Side-chain changes in an antibody Fv against chloroplast 30S ribosomal protein 3

The target sequence, from the chloroplastic 30S ribosomal protein 3 of Cyanidiaceae: MKLKLKTVSSAHLLAIAVDQMLTATVFMPVTCYYFWPRTDAWNLLKTELESKVWIPISQRKQLLDEATHVINHWQNHAFLLVITGFLCYSS

The starting Fv: VH: QVQLVQSGAEMKKPGASVKVSCKASGYTFTKHRIHWVRQAPGQGLEWMGWIIPADGYANYAQKFQDWVTMTRDTSINTAYMELRLRSDDTAVYYCARRGHHEGGYGFDDWGQGTLVTVSS VL: DIQMTQSPSFLSASVGDRVTITCRASQGISDQLAWYQQKPGKAPKLLIYAADKLQRGVPSRFGGSGSGTEFTLTISSLQPEDFATYYCQQSLYGPFTFGPGTKVEIK

Predicted complex (target, then binder):
């Protein structure tokens, strides 16, 4: 199973979710979107990933490290735009 | 080469407003957020919020939401922080910019600080 | 909000000593921690970012380590110019909270 970080951003808002890649072109939502600059968004994402015991610890760490890079980049630049529209299928 | 130069010290009474300026140079002003941090005498550092100079959008720490207004003038590369003063708002007010570094970010550019004294 | 604590609040040491300051976050912050030095009447100066990366122009006697919730700043051989207050700061997300500071005095 392959998990992938998905991001949507504007100058004022960053949204991050995790998908499962079922095929090269088919993705299933694993989490809903979490939004920055909300102060609890990191811990909500981390907690949801931890609640999914089927996610290997190494893969969870990799996803959270990638999210850290995206968050920091967004917080320091006014013109980062990454658009990946998505439906949250709820867990 | 990045410089943040702030306006001079102010002495005010409770209920007055103060507007601190922060003039930026050495980089493209509209491409980086400006943060404001304060430090009461003998105390630690307290983050107040940031402004996006390109469009003037600001995000405030909840404590300051109703008392602080952050603005800017992109024609002179200057950020402003305006505060309606209370007797406990005596502090040094800093503007700062987070820099991009390999592997992370930190506040690597600071203004010299502006002392605002509120006398009762 | 992420609360930051530092230990010790104050220390006194001799030139040449190895000094260690610890910082603890109330929640995991990965490696997104910065260390600052502040001398009286001056703005803070960035020393360490991303827990263990040395800012340009900072002497190599300064070092950082840690991840998650526990972090350390080490000065391997204390110099007279290292008299200052040291602050940690979580840099993961706003509000970007600072630790209460550790004052270092040189004997």
């Amino acid at each position: 199973m392959k998990l992938k970080l998905k991001t949507v951003s504007s100058a004022h808002l960053l949204a991050i979710a995790v998908d499962q890649m079922l095929t090269a072109t088919v993705f299933m939502p694993v989490t809903c979107y979490y939004f920055w600059p909300r102060t609890d968004a990191w811990n909500l994402l981390k907690t949801e990933l931890e609640s999914k015991v089927w996610i290997p610890i190494s893969q969870r760490k990799q996803l959270l490290d990638e999210a850290t890079h995206v968050i920091n980049h967004w917080q320091n630049h006014a013109f980062l735009l990454v658009i990946t529209g998505f439906l949250c299928y709820s867990s | 080469q990045v410089q943040l130069v702030q306006s001079g010290a102010e002495m005010k009474k409770p209920g007055a407003s103060v507007k601190v300026s922060c003039k930026a140079s050495g980089y493209t002003f509209t491409k980086h957020r400006i943060h404001w941090v304060r430090q009461a005498p003998g105390q630690g550092l307290e983050w107040m919020g940031w402004i996006i100079p390109a469009d003037g959008y600001a995000n405030y720490a909840q404590k300051f939401q109703d008392w602080v207004t952050m603005t800017r003038d992109t024609s002179i590369n200057t950020a402003y922080m305006e505060l309606r003063l209370r007797s406990d708002d005596t502090a040094v007010y800093y503007c700062a910019r987070r820099g991009h570094h390999e592997g992370g970010y930190g506040f690597d550019d600071w203004g010299q600080g502006t002392l605002v004294t509120v006398s009762s | 909000d992420i609360q930051m604590t530092q230990s010790p609040s104050f220390l006194s040491a001799s030139v040449g000593d190895r000094v260690t300051i610890t910082c603890r976050a109330s929640q995991g912050i990965s490696d997104q921690l910065a260390w600052y030095q502040q001398k009286p009447g001056k703005a803070p100066k960035l020393l360490i970012y991303a827990a263990d990366k040395l800012q340009r122009g900072v002497p190599s006697r300064f070092g950082g380590s840690g991840s998650g919730t526990e972090f350390t700043l080490t000065i391997s051989s204390l110099q007279p110019e290292d008299f200052a207050t040291y602050y940690c700061q979580q840099s993961l997300y706003g509000p970007f909270t600072f630790g209460p500071g550790t004052k270092v005095e040189i004997k």

Residues are numbered sequentially along each chain. All structures and outcomes here come from computation, and none is an experimental measurement.

The site centers on a helical stretch of the target that presents T68, N72, W74, Q75 and N76, flanked by A11 and H12 and by the segment from W36 to W42. At the start, heavy-chain R33 hydrogen-bonds to the backbone of target W74 and Q75, while heavy-chain R98 and light-chain Q32 both hydrogen-bond to target N72. Heavy-chain CDR-H2 lies against target A11 and H12, and light-chain CDR-L3 covers target W36, T39, W42, T68 and Q75. Each mutant is built on, and compared with, the best design so far, the incumbent.

If heavy-chain R33->T and light-chain S91->R are introduced, binding is predicted to weaken. The mutant cannot be placed reliably on the target. Threonine is probably too short to reach the backbone of target W74 and Q75, and arginine may crowd a spot where serine only grazes target N72 and Q75. Either could be responsible.

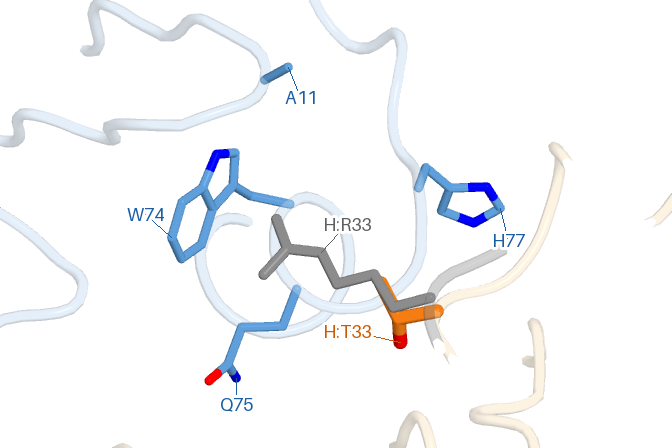
Heavy-chain R33->T, overlaid on the earlier pose near target A11, W74, Q75 and H77, with the old side chain gray, the new one orange and the target blue. Only one of the repeated predictions is pictured each time, with dashes for its possible hydrogen bonds; the description keeps to bonds found in a majority of the models.

For light-chain Q32->S with light-chain Y93->F, predicted binding is higher. Serine keeps the hydrogen bond to target N72 but no longer touches T68. Phenylalanine still rests on target T39 and W42, giving up W36 and the bond to the T39 backbone. Meanwhile heavy-chain W50 and N59 meet target P37, and heavy-chain R98 settles against target Q75, so the benefit may come from a reseating of the Fv. Both changes are carried forward.

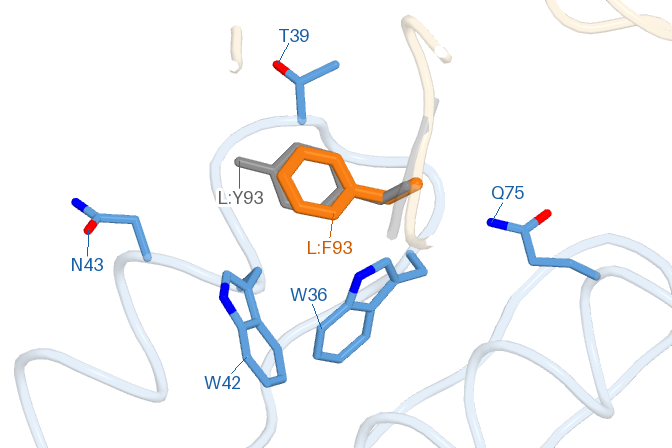
Light-chain Y93->F beside target W36, T39, W42, N43 and Q75.

The computed consequence of light-chain G94->F is greatly strengthened binding. Glycine merely brushes target T39, whereas the new ring lies on target P37, a favorable pairing of aromatic and proline rings that plausibly fills unused space. Heavy-chain R33 and R98 add bonds to the backbone of target H77 and N72, respectively, and heavy-chain W50 reaches target W74. A few contacts lapse, including heavy-chain N59 with target P37. This mutant becomes the incumbent.

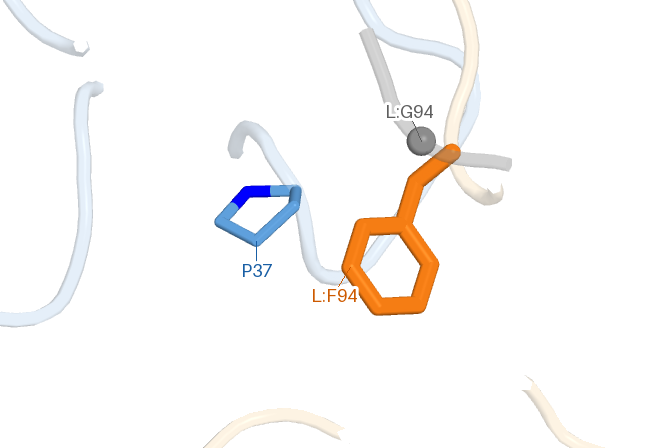
Light-chain G94->F next to target P37.

When light-chain L92->R is introduced, the modelled complex is much weaker. Leucine nestles among target W42, T68 and I71, with its backbone bonded to W36. With arginine, no dependable pose emerges, presumably because a long, charged side chain fits this largely nonpolar patch badly.

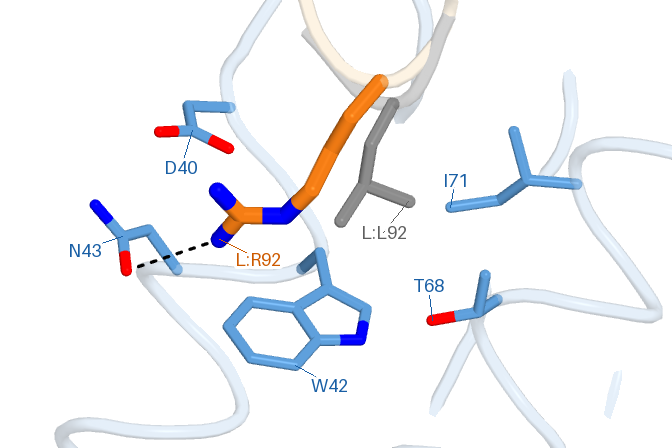
Light-chain L92->R among target D40, W42, N43, T68 and I71.

If heavy-chain R98->Y is combined with light-chain L92->F and F93->L, binding is expected to fall sharply. The binding mode becomes uncertain. Tyrosine is unlikely to reproduce the arginine's bonds to target N72 and N76, phenylalanine enlarges the residue facing target W42 and I71, and leucine removes the ring lying on target D40 and N43. Their shares of the loss cannot be separated.

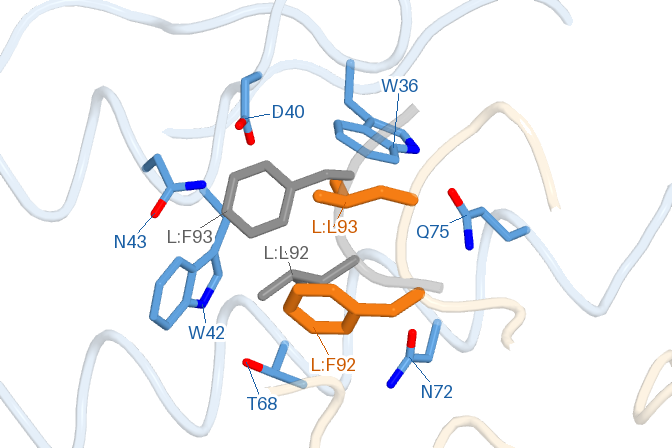
Light-chain L92->F and F93->L with target W36, D40, W42, N43, T68, N72 and Q75.

For light-chain S32->R with light-chain F96->W, predicted binding is much lower. Arginine leans on target T68 and N72 but lacks serine's hydrogen bond to N72. Tryptophan keeps target Q75 and loses W36, which light-chain F93 and F94 now touch. Heavy-chain R98 also loses its hold on the target's N72 backbone and Q75, suggesting that the added bulk disturbs the polar center.

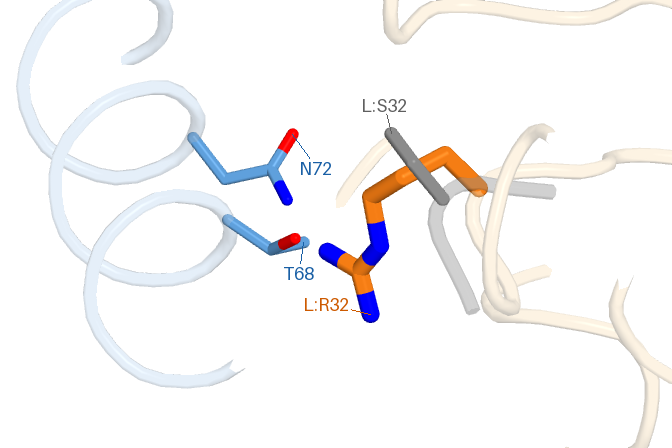
Light-chain S32->R against target T68 and N72.

The computed consequence of heavy-chain R98->T is severely weakened binding. Arginine bonds to target N76 and to both the side chain and backbone of N72, while threonine only skims Q75 and N76. The bond from light-chain S91 to target N72 goes too. These target amides evidently favor a hydrogen-bond donor with a long reach.

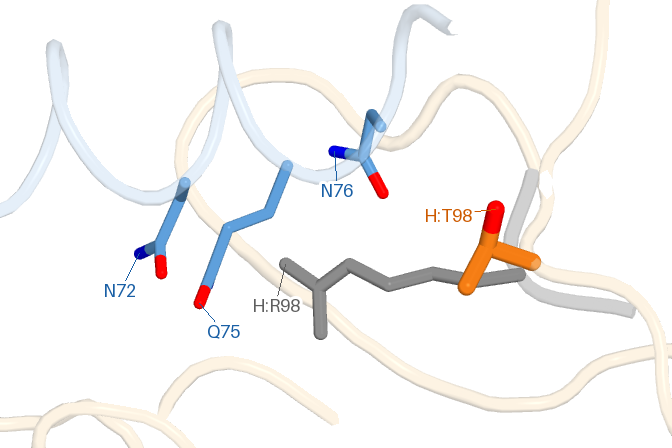
Heavy-chain R98->T facing target N72, Q75 and N76.

When light-chain G28->L and S91->D are introduced, the modelled complex is far weaker. Glycine is only marginally in contact with target W42, and leucine finds no lasting partner. Aspartate retains the backbone bond to target Q75 but loses serine's bond to N72, and heavy-chain R98 lets go of N72 as well. A carboxylate cannot donate as a hydroxyl does and might divert the arginine, though the leucine could also contribute.

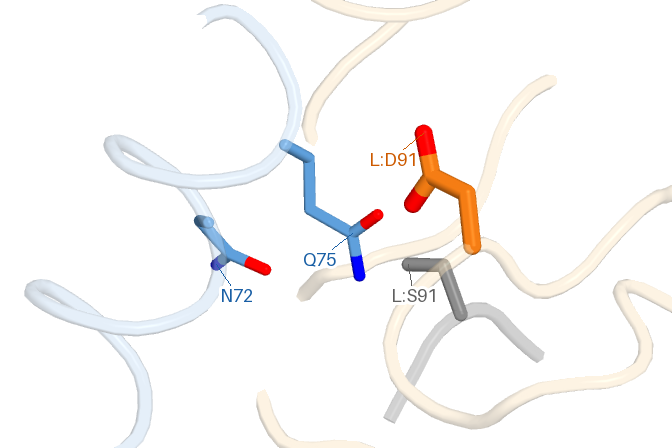
Light-chain S91->D near target N72 and Q75.

If heavy-chain R33->I and Y57->I are made along with light-chain G28->K, binding is predicted to weaken greatly. No trustworthy pose remains. Isoleucine cannot supply the arginine's bonds to the backbone of target W74, Q75 and H77, which is my leading suspicion. However, the tyrosine ring on target H12 also disappears, and lysine adds bulk near target W42.

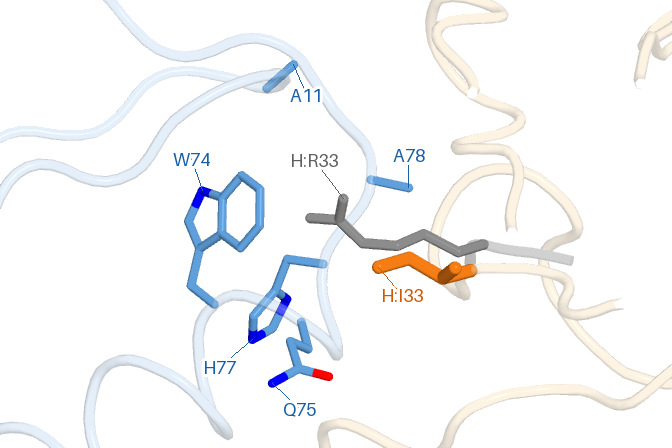
Heavy-chain R33->I, overlaid on the earlier pose with target A11, W74, Q75, H77 and A78.

For light-chain L92->Y, expected binding is far lower. Leucine's fit against target W42, T68 and I71 gives way to an ill-defined complex. Since arginine fares similarly, the patch seems to limit size and shape as well as polarity.

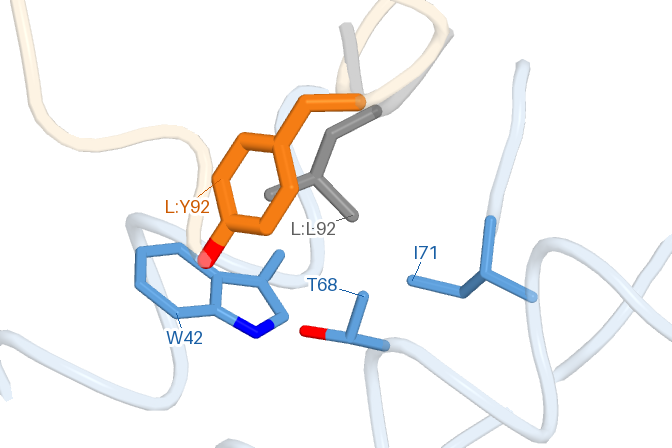
Light-chain L92->Y, overlaid on the earlier pose by target W42, T68 and I71.

The predicted consequence of heavy-chain Y105->D with light-chain S32->D and L92->P is much weakened binding. Both aspartates make hydrogen bonds, the heavy-chain one to target N72 and N76 and the light-chain one to target H69 and N72. But the tyrosine's broad cover of target H69, N72, H73 and N76 is gone, and proline shifts toward target N72 and Q75, abandoning W36, W42 and I71. The new bonds probably cannot repay the lost packing and the cost of desolvating the charges.

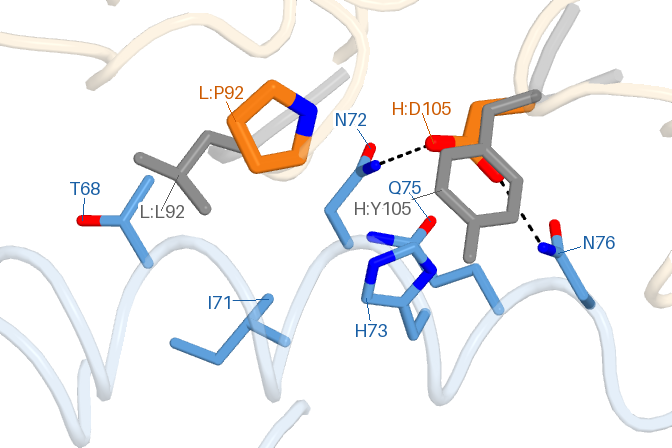
Light-chain L92->P and heavy-chain Y105->D, with the old binder overlaid on the new pose, near target T68, I71, N72, H73, Q75 and N76.

When heavy-chain I52->L and light-chain F96->W are introduced, the modelled complex is weaker. Leucine adds target A11 and H12 to isoleucine's contact with A78. Tryptophan gains a hydrogen bond to target Q75 but again loses W36. That recurring loss may matter, although the contacts overall do not clearly explain the decline.

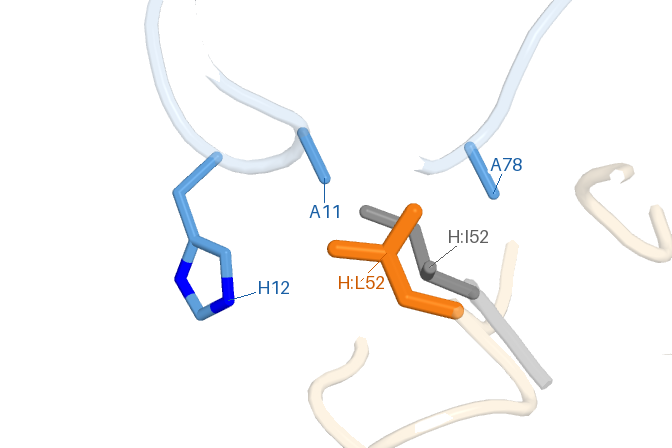
Heavy-chain I52->L alongside target A11, H12 and A78.

If heavy-chain G99->S is introduced with light-chain K53->S and F93->Y, binding is predicted to improve. Heavy-chain position 99 goes from a glancing contact with target N76 to a backbone hydrogen bond, perhaps because serine steadies the loop. Light-chain position 53 has no persistent contact either way, and the restored tyrosine lies on target D40 and N43 just as phenylalanine does. The new bond is a plausible but unproven cause. All three changes enter the incumbent.

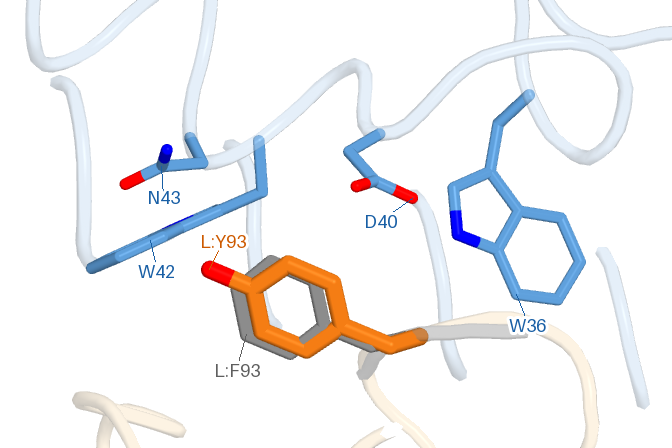
Light-chain F93->Y with target W36, D40, W42 and N43.

For heavy-chain R98->K, predicted binding is about steady. Arginine bonds to target N72, Q75 and N76, whereas lysine bonds only to Q75. Set beside the threonine result, this suggests that length and positive charge matter more than the exact bonds. The incumbent keeps arginine.

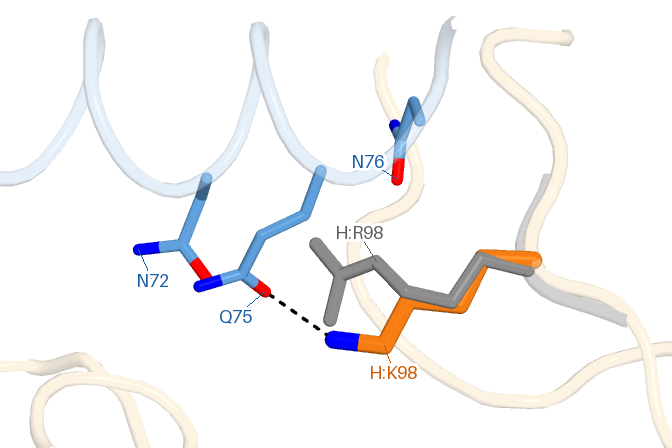
Heavy-chain R98->K facing target N72, Q75 and N76.

The computed consequence of heavy-chain A54->S and Y105->F with light-chain Y93->I is weakened binding. Neither residue at heavy-chain position 54 engages the target steadily, and phenylalanine preserves the contact with target N72. Isoleucine keeps target D40 but loses N43. Farther off, heavy-chain I52 slips from target A11 and H12, and heavy-chain R33 loses its bond to the A11 backbone. The loss cannot be assigned to any one change.

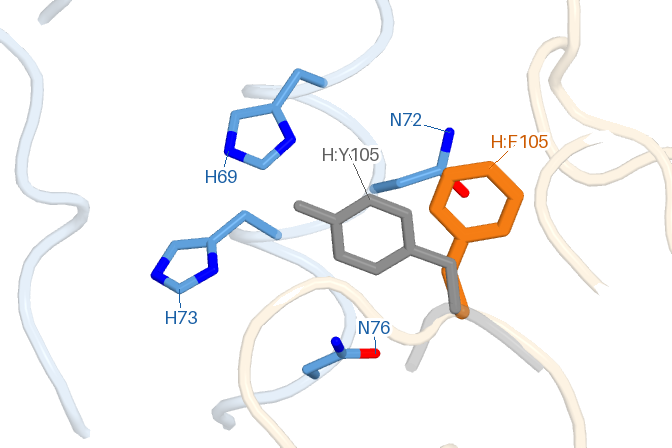
Heavy-chain Y105->F near target H69, N72, H73 and N76.

The best design overall carries heavy-chain G99->S and light-chain Q32->S, K53->S and G94->F, with light-chain Y93 back as it began. Its interface is confidently modelled, and it is predicted to bind far better than the starting Fv.

Its sequence: VH: QVQLVQSGAEMKKPGASVKVSCKASGYTFTKHRIHWVRQAPGQGLEWMGWIIPADGYANYAQKFQDWVTMTRDTSINTAYMELRLRSDDTAVYYCARRSHHEGGYGFDDWGQGTLVTVSS VL: DIQMTQSPSFLSASVGDRVTITCRASQGISDSLAWYQQKPGKAPKLLIYAADSLQRGVPSRFGGSGSGTEFTLTISSLQPEDFATYYCQQSLYFPFTFGPGTKVEIK

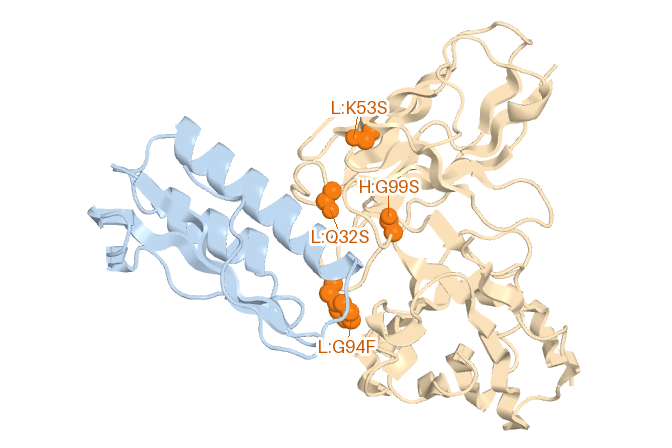
The final complex, with the target pale blue, the binder pale orange and side chains that differ from the start as orange spheres.

The predictions favor a binder that meets target N72, Q75 and N76 with a long, positive side chain at heavy-chain 98, either arginine or lysine, supported by serines at light-chain 32 and 91 and heavy-chain 99. Around this polar center they favor leucine at light-chain 92 against target W42, T68 and I71, and phenylalanine at light-chain 94 on target P37. The evidence for positions 98, 92 and 94 is strongest, since each is changed in isolation. More tentatively, they favor heavy-chain R33 on the target backbone around W74 to H77, heavy-chain Y105 on target N72, light-chain F96 on target W36, and tyrosine or phenylalanine at light-chain 93. They argue against threonine at heavy-chain 98, arginine or tyrosine at light-chain 92 and, less certainly, bulky or acidic replacements for the serines beside target N72.